Designing a nanobody against a DUF3253 domain protein

The target is a DUF3253 domain-containing protein from Aquiflexum gelatinilyticum, or possibly one domain of it. The site spans helices and their adjoining loops, mixing hydrophobic and acidic side chains.

Target sequence: MANFPDSENPNILTLAIMEMCRVRKGEEFRPEDVVKWLFPESWEYFVEDVHAAMDDLQKKGKIEVLENGEPVCSEGFANADLRIRSKS

Starting nanobody: QVQLQESGGGLVQAGDSLRLSCTTSGSISSSDPMGWFRQAPGEEREFGASITSSGITNYADSVKGRFTISRDNAKNTVYLQMNSLKAEDTAVYYCAAWRLLRSGSSAFARYWGQGTQVTVSS

Folding the sequences together gives this model.
């Protein structure tokens, strides 16, 4: 455990998703785009982790997850072609 | 056990520069990505900058052109050069690292430093 309380130690990938939401200004992006942006040489190792971060943000109501342009529940569908869009 | 230690924070005036340092101990290798994040009072922590082992950098739009991330792998140290500081840069700055733990399915550990306060007065 790091020196911080868990409430002060957020998931780095959730922070990166939120930054891409700000950069994309409401345009959709794939969760993989986030890890390709941060870790272009090793992004494949982080795919499961960025999907988990996406699920967490969706459950907290901070992002919208889409499949074929339609809002979906991302739980249990890691192999779907999912897109992220900011709420607001 | 991995530990990250930030230094270089302080009180400066708008327009000034500061350089933050983050030194790692433990098992973080020179191949692990690192980054800087910041948290202003009453706000959530936000991405600032990141750097890969090969030197590929990324920046939040709010700091692009003013901040430069770099690393010295021989010293296990990552730096954040902050130029043209503004009052809105006032925050606690956290160093972070991702360690790719092992083979098979991908996994990594996430580590945070304790933070260093940067305060920019007008």
């Amino acid at each position: 455990m790091a020196n911080f309380p868990d409430s002060e130690n957020p998931n780095i990938l959730t922070l990166a998703i939120m930054e891409m939401c700000r950069v994309r200004k409401g345009e959709e992006f794939r969760p993989e785009d986030v890890v390709k942006w941060l870790f272009p040489e090793s992004w494949e190792y982080f795919v499961e982790d960025v999907h988990a971060a996406m699920d967490d943000l969706q459950k907290k109501g901070k992002i919208e997850v889409l499949e074929n342009g339609e809002p979906v529940c991302s739980e249990g569908f890691a192999n779907a072609d999912l897109r992220i869009r900011s709420k607001s | 056990q991995v530990q990250l230690q930030e230094s270089g924070g302080g009180l400066v005036q708008a327009g000034d520069s500061l350089r933050l340092s983050c030194t790692t101990s433990g098992s973080i290798s020179s191949s692990d990505p690192m980054g800087w994040f910041r948290q202003a009072p009453g706000e959530e922590r936000e991405f600032g900058a990141s750097i890969t082992s090969s030197g590929i950098t990324n920046y939040a739009d709010s700091v692009k052109g003013r901040f430069t991330i770099s690393r010295d792998n021989a010293k296990n140290t990552v730096y954040l050069q902050m130029n043209s500081l503004k009052a809105e840069d006032t925050a606690v700055y956290y160093c972070a690292a991702w360690r790719l733990l092992r083979s098979g399915s991908s996994a990594f550990a996430r580590y945070w430093g304790q933070g260093t306060q940067v305060t920019v007065s007008s």

All structures and outcomes here are computer predictions of binding, not measurements. Residues are numbered sequentially along each chain, without an antibody numbering scheme.

At the start, binder framework residues Phe37, Arg45, Phe47 and Trp112 cover a surface that includes target Ile12, Leu15 and Trp37. The CDR1 and CDR2 loops meet the target between Trp37 and Glu41, while CDR3 reaches toward target Phe46 and Asp49. Every mutation is in the binder, and each mutant is built on and compared with the working design, the best so far.

Problem 1. What does p.Ala96Gly + p.Phe108Ser, in CDR3, do to the starting design?

Solution. The modelled interface improves, and this mutant becomes the working design. Phe108 lies against target Leu13, Phe46 and Asp49, whereas serine hydrogen-bonds to Asp49 through both backbone and side chain. Position 96 grazes target Ile12 either way. Elsewhere, binder Phe47 gains target Leu15 and binder Thr52 gains target Phe39, though binder Glu46 loses its salt bridge to target Arg22. A hydroxyl plausibly suits the carboxylate better than a ring does, but the two mutations share the credit.

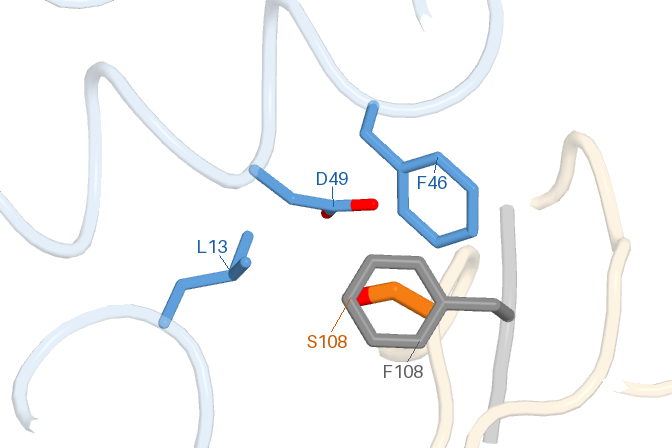
Mutation p.Phe108Ser beside target Leu13, Phe46 and Asp49, with the old side chain gray, the new one orange and target residues blue. Dashes in these pictures mark polar contacts in a single prediction; some don't hold up in repeat predictions, and the text doesn't count them.

Problem 2. How does the CDR2 pair p.Ser50Gly + p.Tyr59Phe fare?

Solution. The modelled interface deteriorates sharply, leaving no reliable pose. Binder Ser50 only brushes target Leu38, as Tyr59 does target Trp37, so contacts explain little. Both mutations remove a hydroxyl that may support the loop's shape.

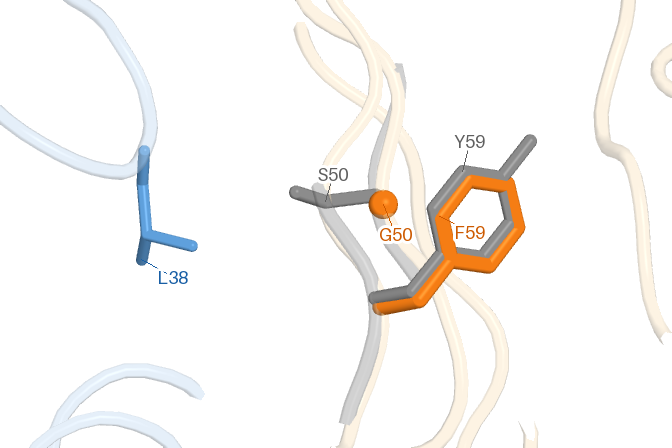
Mutations p.Ser50Gly + p.Tyr59Phe overlaid on the earlier pose, near target Leu38.

Problem 3. What follows from p.Ser50Arg + p.Asn58Arg in CDR2?

Solution. A large deterioration follows, and the model cannot place the binder with confidence. Binder Asn58 normally hydrogen-bonds to target Trp37, including its backbone, and rests against Trp37 and Leu38. Two long, charged side chains may be too much for this close-fitting patch.

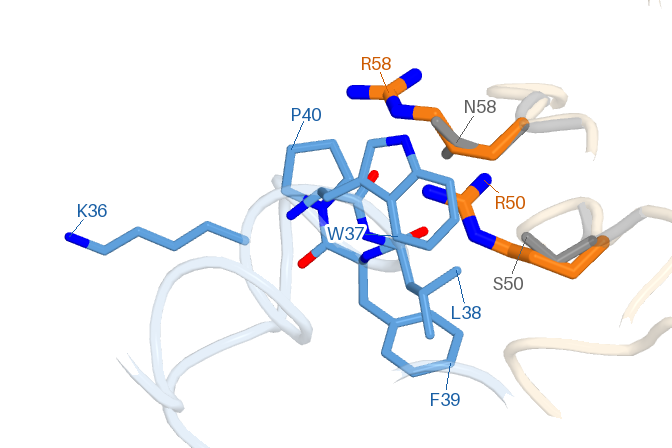
Mutations p.Ser50Arg + p.Asn58Arg overlaid on the earlier pose, near target Trp37, Leu38 and Phe39.

Problem 4. How does CDR2 respond to p.Ile56Arg + p.Asn58Asp?

Solution. The modelled interface deteriorates severely, with no dependable pose. In the working design, Ile56 contacts target Pro40 and Glu41. Aspartate keeps the size of Asn58 but cannot donate a side-chain hydrogen bond, which could matter at the target Trp37 backbone. Either mutation may be responsible.

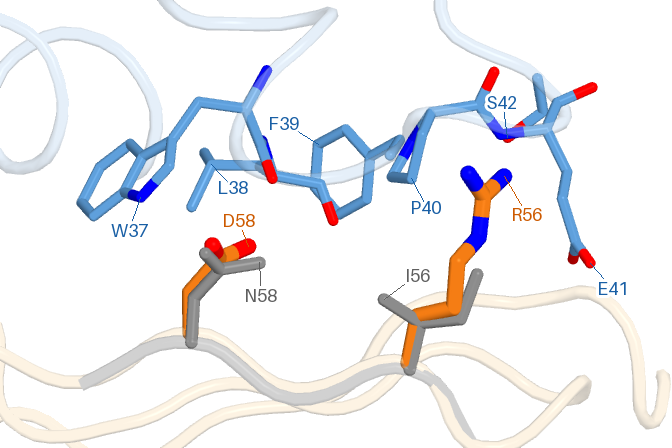
Mutations p.Ile56Arg + p.Asn58Asp overlaid on the earlier pose, near target Trp37, Pro40 and Glu41.

Problem 5. What is the effect of p.Trp98Lys in CDR3?

Solution. The modelled interface deteriorates greatly, and the binder's position becomes uncertain. Trp98 sits among target Ile12, Leu13, Phe39 and Phe46. In this sequence context, lysine apparently cannot offset the loss of the ring and the cost of an added positive charge.

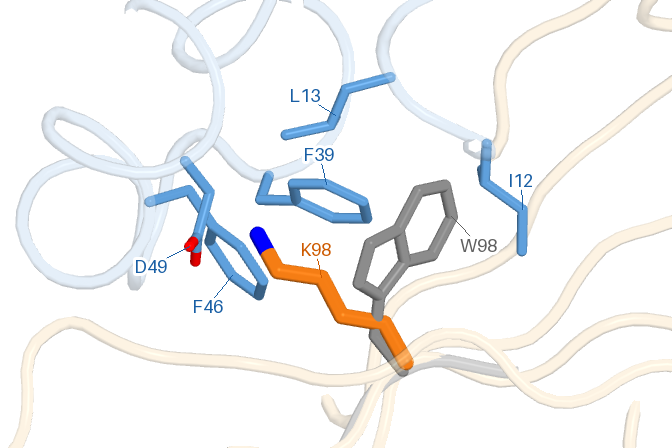
Mutation p.Trp98Lys overlaid on the earlier pose, among target Ile12, Leu13, Phe39, Phe46 and Asp49.

Problem 6. What happens with p.Arg110Ala, also in CDR3?

Solution. The modelled interface is essentially unchanged, so the working design stays. Arg110 only skims target Asn9 and Asn11, while alanine settles against Ile12. The long basic side chain seems to offer no net benefit.

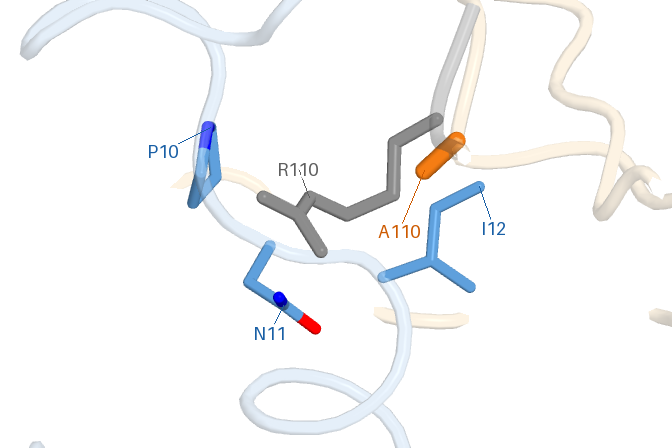
Mutation p.Arg110Ala beside target Pro10, Asn11 and Ile12.

Problem 7. Where does the CDR3 pair p.Gly96Asp + p.Ser108Arg lead?

Solution. It leads to a steep deterioration, without a credible pose. Aspartate puts a charge near hydrophobic target Ile12, and arginine replaces the serine bonded to target Asp49. A salt bridge is conceivable there, but crowding at either position could outweigh it.

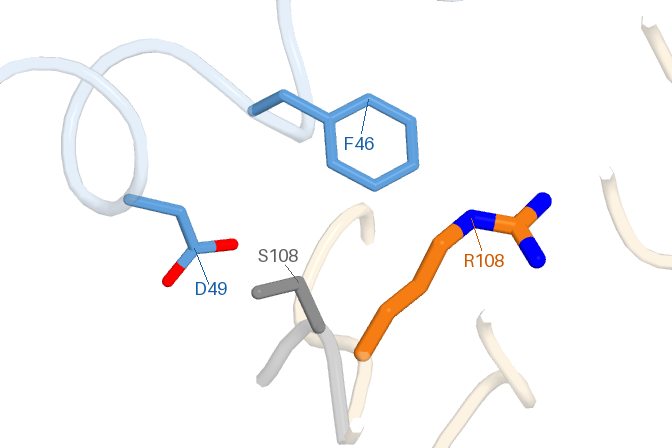
Mutation p.Ser108Arg overlaid on the earlier pose, near target Phe46 and Asp49.

Problem 8. How does p.Thr52His + p.Ser108Tyr, spanning CDR2 and CDR3, compare?

Solution. The modelled interface deteriorates markedly, and no pose is trustworthy. Binder Thr52 touches target Phe39, and Ser108 bonds to target Asp49. Both give way to rings, which may not fit where the small hydroxyl side chains do.

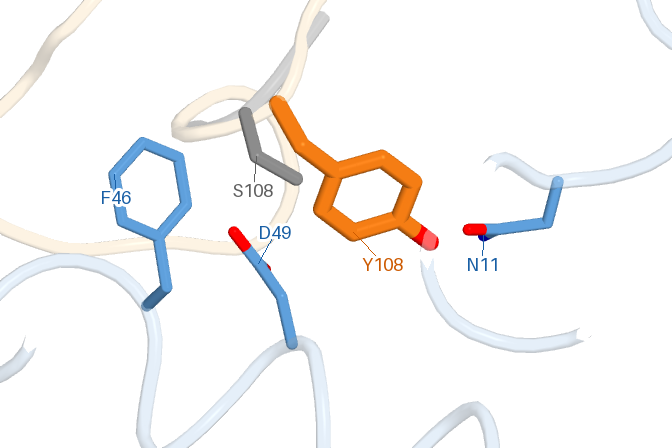
Mutation p.Ser108Tyr with target Asn11, Phe46 and Asp49.

Problem 9. What does p.Arg102Leu in CDR3 do?

Solution. It makes the modelled interface deteriorate heavily, with no convincing pose. Arg102 has no consistent contact with the target, so contacts do not explain this. It might influence loop shape or long-range attraction to the acidic target.

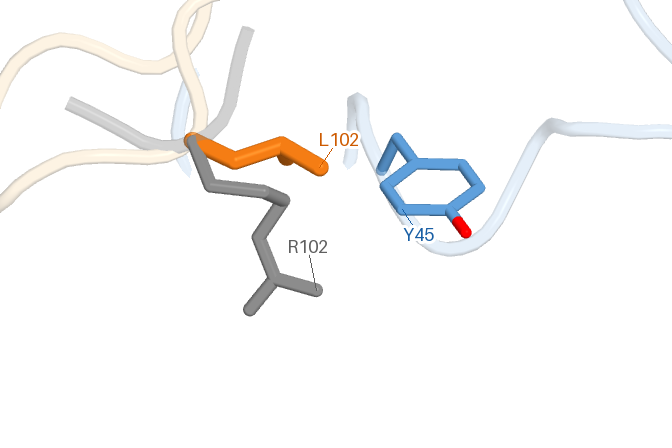
Mutation p.Arg102Leu overlaid on the earlier pose, with target Tyr45.

Problem 10. What comes of p.Arg110Asp in CDR3?

Solution. The modelled interface improves, making this the working design. Where arginine makes only glancing contacts, aspartate hydrogen-bonds to target Asn11 and the backbone of Ile12, and also rests against Ile12. A short carboxylate is well suited to an exposed backbone NH near the start of a helix. Since alanine is neutral here, the gain probably comes from what aspartate adds.

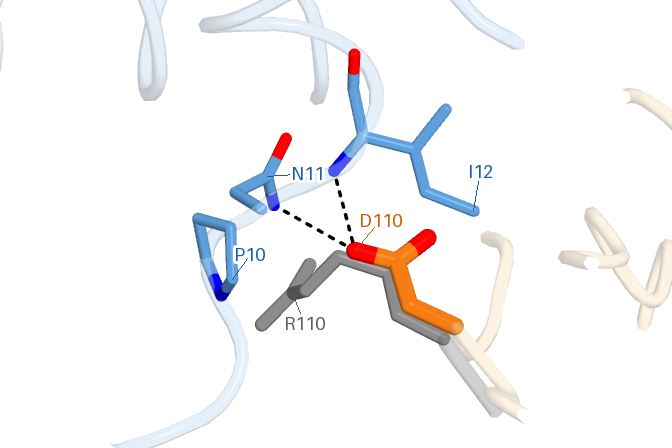
Mutation p.Arg110Asp beside target Pro10, Asn11 and Ile12.

Problem 11. What is the result of p.Asn58Ile + p.Ala107Asp, in CDR2 and CDR3?

Solution. The modelled interface deteriorates substantially. Ile58 lies against target Trp37 and Leu38 but loses asparagine's hydrogen bonds to Trp37. Asp107 just reaches target Tyr45, which binder Ser106 now contacts too. The lost bonds are a likely cost, although an extra negative charge near an acidic helix may contribute.

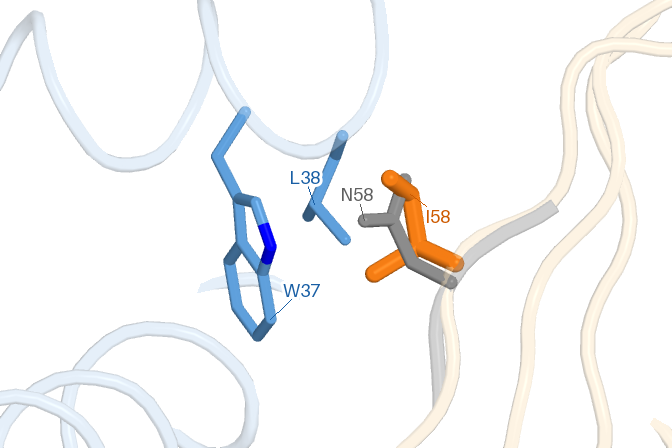
Mutation p.Asn58Ile beside target Trp37 and Leu38.

Problem 12. How does CDR3 take p.Ala107Leu + p.Ser108Tyr?

Solution. A major deterioration of the modelled interface results. In the working design, Ser108 touches target Phe46 and hydrogen-bonds to Asp49. Tyrosine merely leans on Asp49, which Leu107 scarcely reaches. The added bulk seems a poor exchange for that hydrogen bond.

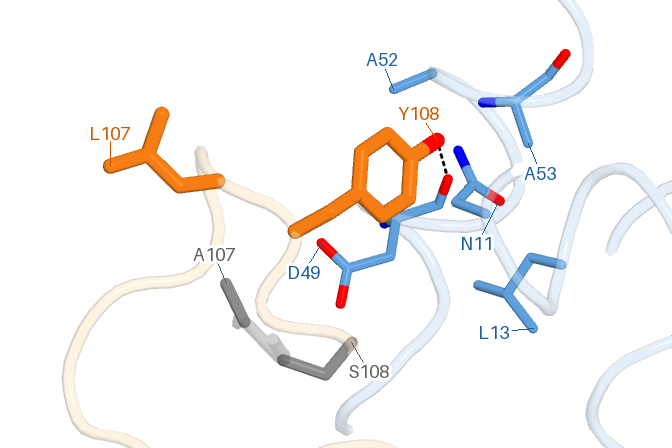
Mutations p.Ala107Leu + p.Ser108Tyr near target Leu13 and Asp49, with the old binder overlaid on the new pose.

Problem 13. What about p.Ser108Gly on its own?

Solution. The modelled interface deteriorates drastically, and the pose is no longer reliable. Glycine removes the side chain that meets target Phe46 and Asp49, and may loosen CDR3. This single mutation shows that small size is not enough and suggests that serine's hydroxyl matters.

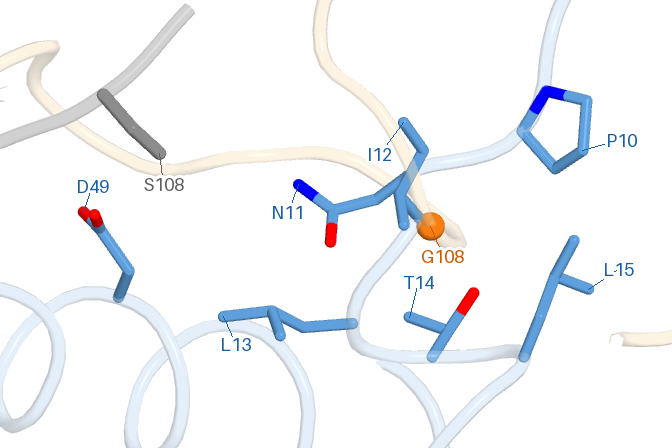
Mutation p.Ser108Gly overlaid on the earlier pose, with target Leu13 and Asp49.

Problem 14. How does p.Pro33Trp + p.Asp110Thr, in CDR1 and CDR3, perform?

Solution. The modelled interface deteriorates. Trp33 extends proline's contact with target Phe39 to Ile12 and Leu38. Thr110 keeps the hydrogen bond to the target Ile12 backbone but loses the one to Asn11. Binder Thr52 also leaves target Phe39, and binder Asp61 loses its backbone bond to target Glu19. The larger ring may displace neighbouring contacts, or the lost carboxylate may be the cause.

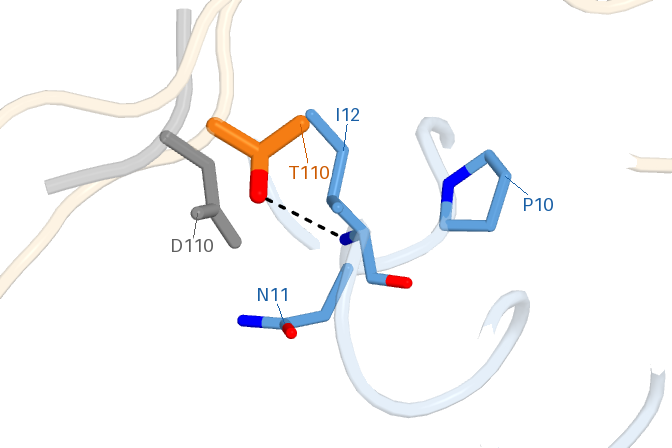
Mutation p.Asp110Thr beside target Pro10, Asn11 and Ile12.

Problem 15. What does p.Ser54Leu in CDR2 bring?

Solution. It brings a severe deterioration, with no settled pose. Binder Ser54 hydrogen-bonds to target Glu41. Leucine cannot supply that side-chain bond and presumably leaves a greasy group facing a carboxylate.

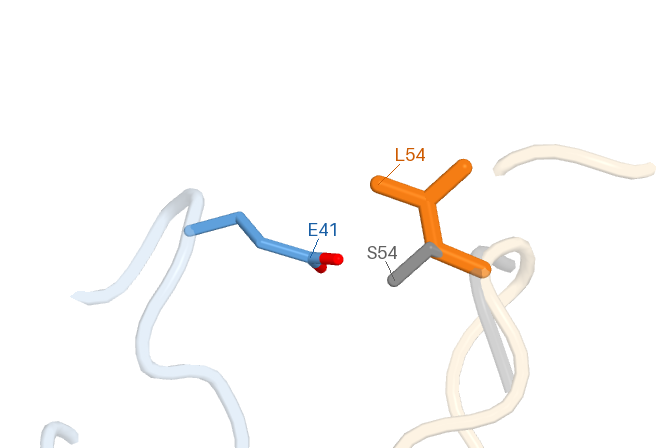
Mutation p.Ser54Leu overlaid on the earlier pose, beside target Glu41.

Problem 16. How does p.Ser54Ile + p.Asn58Ile in CDR2 turn out?

Solution. Again the modelled interface deteriorates sharply, and placement is uncertain. The pair removes the polar groups that bond to target Glu41 and Trp37. Together with mutants 11 and 15, this suggests that hydrophobic packing is no substitute for hydrogen bonding at these positions.

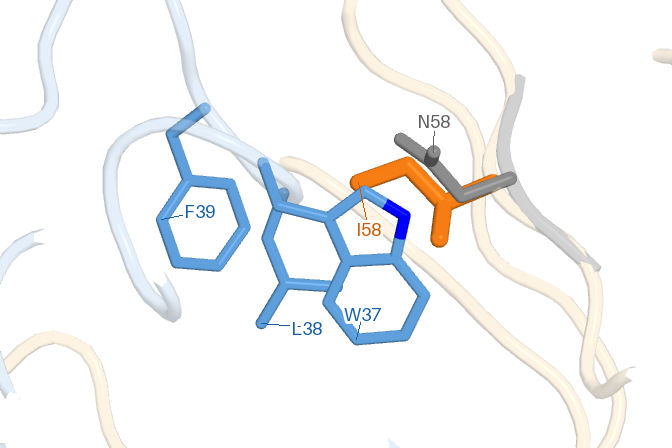
Mutation p.Asn58Ile overlaid on the earlier pose, near target Trp37, Leu38 and Phe39.

Problem 17. What does p.Trp98Lys do in the current working design?

Solution. The modelled interface improves, and the mutation is carried forward. Lysine keeps tryptophan's contacts with target Ile12, Leu13, Phe39 and Phe46, presumably through its hydrocarbon stem, and adds a salt bridge to Asp49. Binder Asp110 loses its bond to target Asn11. The only difference from mutant 5 is Asp110 in place of Arg110. An acidic partner in CDR3 may make the lysine's charge tolerable, or may steady the pose enough to permit the swap.

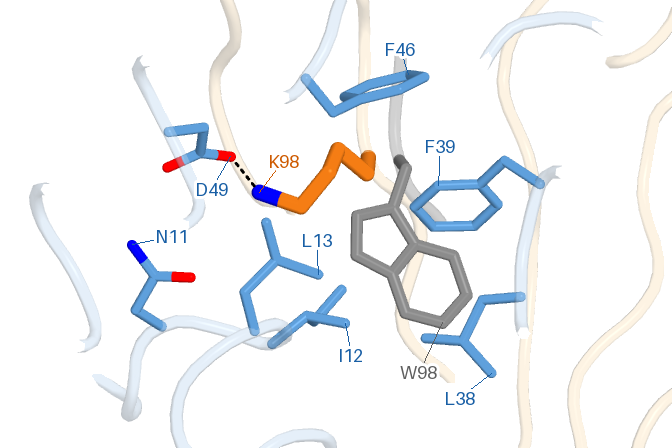
Mutation p.Trp98Lys among target Ile12, Leu13, Phe39, Phe46 and Asp49.

Problem 18. What is the effect of p.Asp32Gly + p.Ala107Gly, in CDR1 and CDR3?

Solution. The modelled interface improves, and both mutations are kept. Position 32 has no steady target contact before or after, and position 107 gives up a faint touch on target Tyr45. Binder Thr52 gains target Pro40, while binder Phe47 leaves target Leu38 and binder Ile56 leaves target Pro40 and Glu41. These shifts do not explain the gain; freer loops or one less negative charge might.

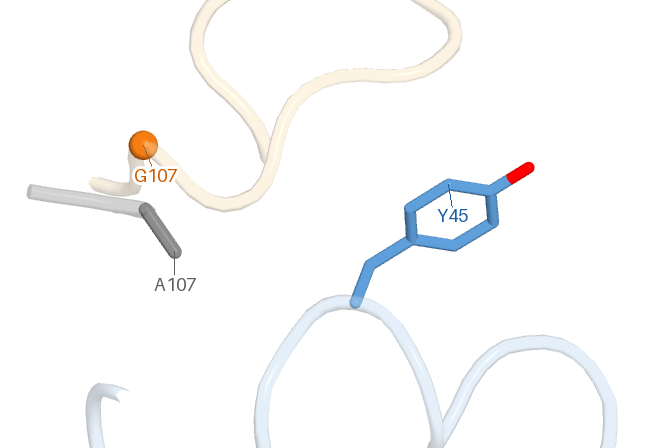
Mutation p.Ala107Gly with target Tyr45.

Mutant 18 is the best design overall, carrying p.Asp32Gly + p.Ala96Gly + p.Trp98Lys + p.Ala107Gly + p.Phe108Ser + p.Arg110Asp. Its modelled interface is greatly improved over the start and is predicted with confidence.

Final sequence: QVQLQESGGGLVQAGDSLRLSCTTSGSISSSGPMGWFRQAPGEEREFGASITSSGITNYADSVKGRFTISRDNAKNTVYLQMNSLKAEDTAVYYCGAKRLLRSGSSGSADYWGQGTQVTVSS

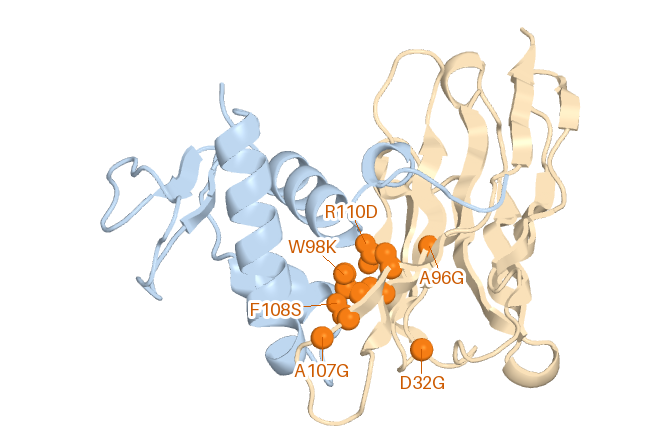
The final complex, with the target pale blue, the binder pale orange and side chains that differ from the start shown as orange spheres.

For this target, the predictions favor a hydrophobic core bordered by short polar side chains. Binder Phe37 and Trp112 cover target Ile12 and Leu15, Phe47 meets target Trp37, and Arg45 bonds to target Glu8 and Asn9, though none of these framework residues is varied here. Binder Pro33 rests on target Phe39, and Leu100 on target Tyr45 and Phe46.

In CDR3, the favored residues are serine at 108 for target Asp49 and aspartate at 110 for the target Ile12 backbone. Position 98 suits a side chain that can pack among target Ile12, Leu13, Phe39 and Phe46. Lysine beats tryptophan there alongside Asp110, although its salt bridge is not among the final contacts. Glycines at 32, 96 and 107 are favored, each tested only in combination. In CDR2, the predictions favor retaining Asn58 for target Trp37 and the polar Ser54 near target Glu41.

They disfavor leucine at 54 or 102, glycine at 108, and Lys98 together with Arg110. On the weaker evidence of paired mutations, they also argue against replacing Asn58 or adding bulk at 33, 50, 52, 107 or 108.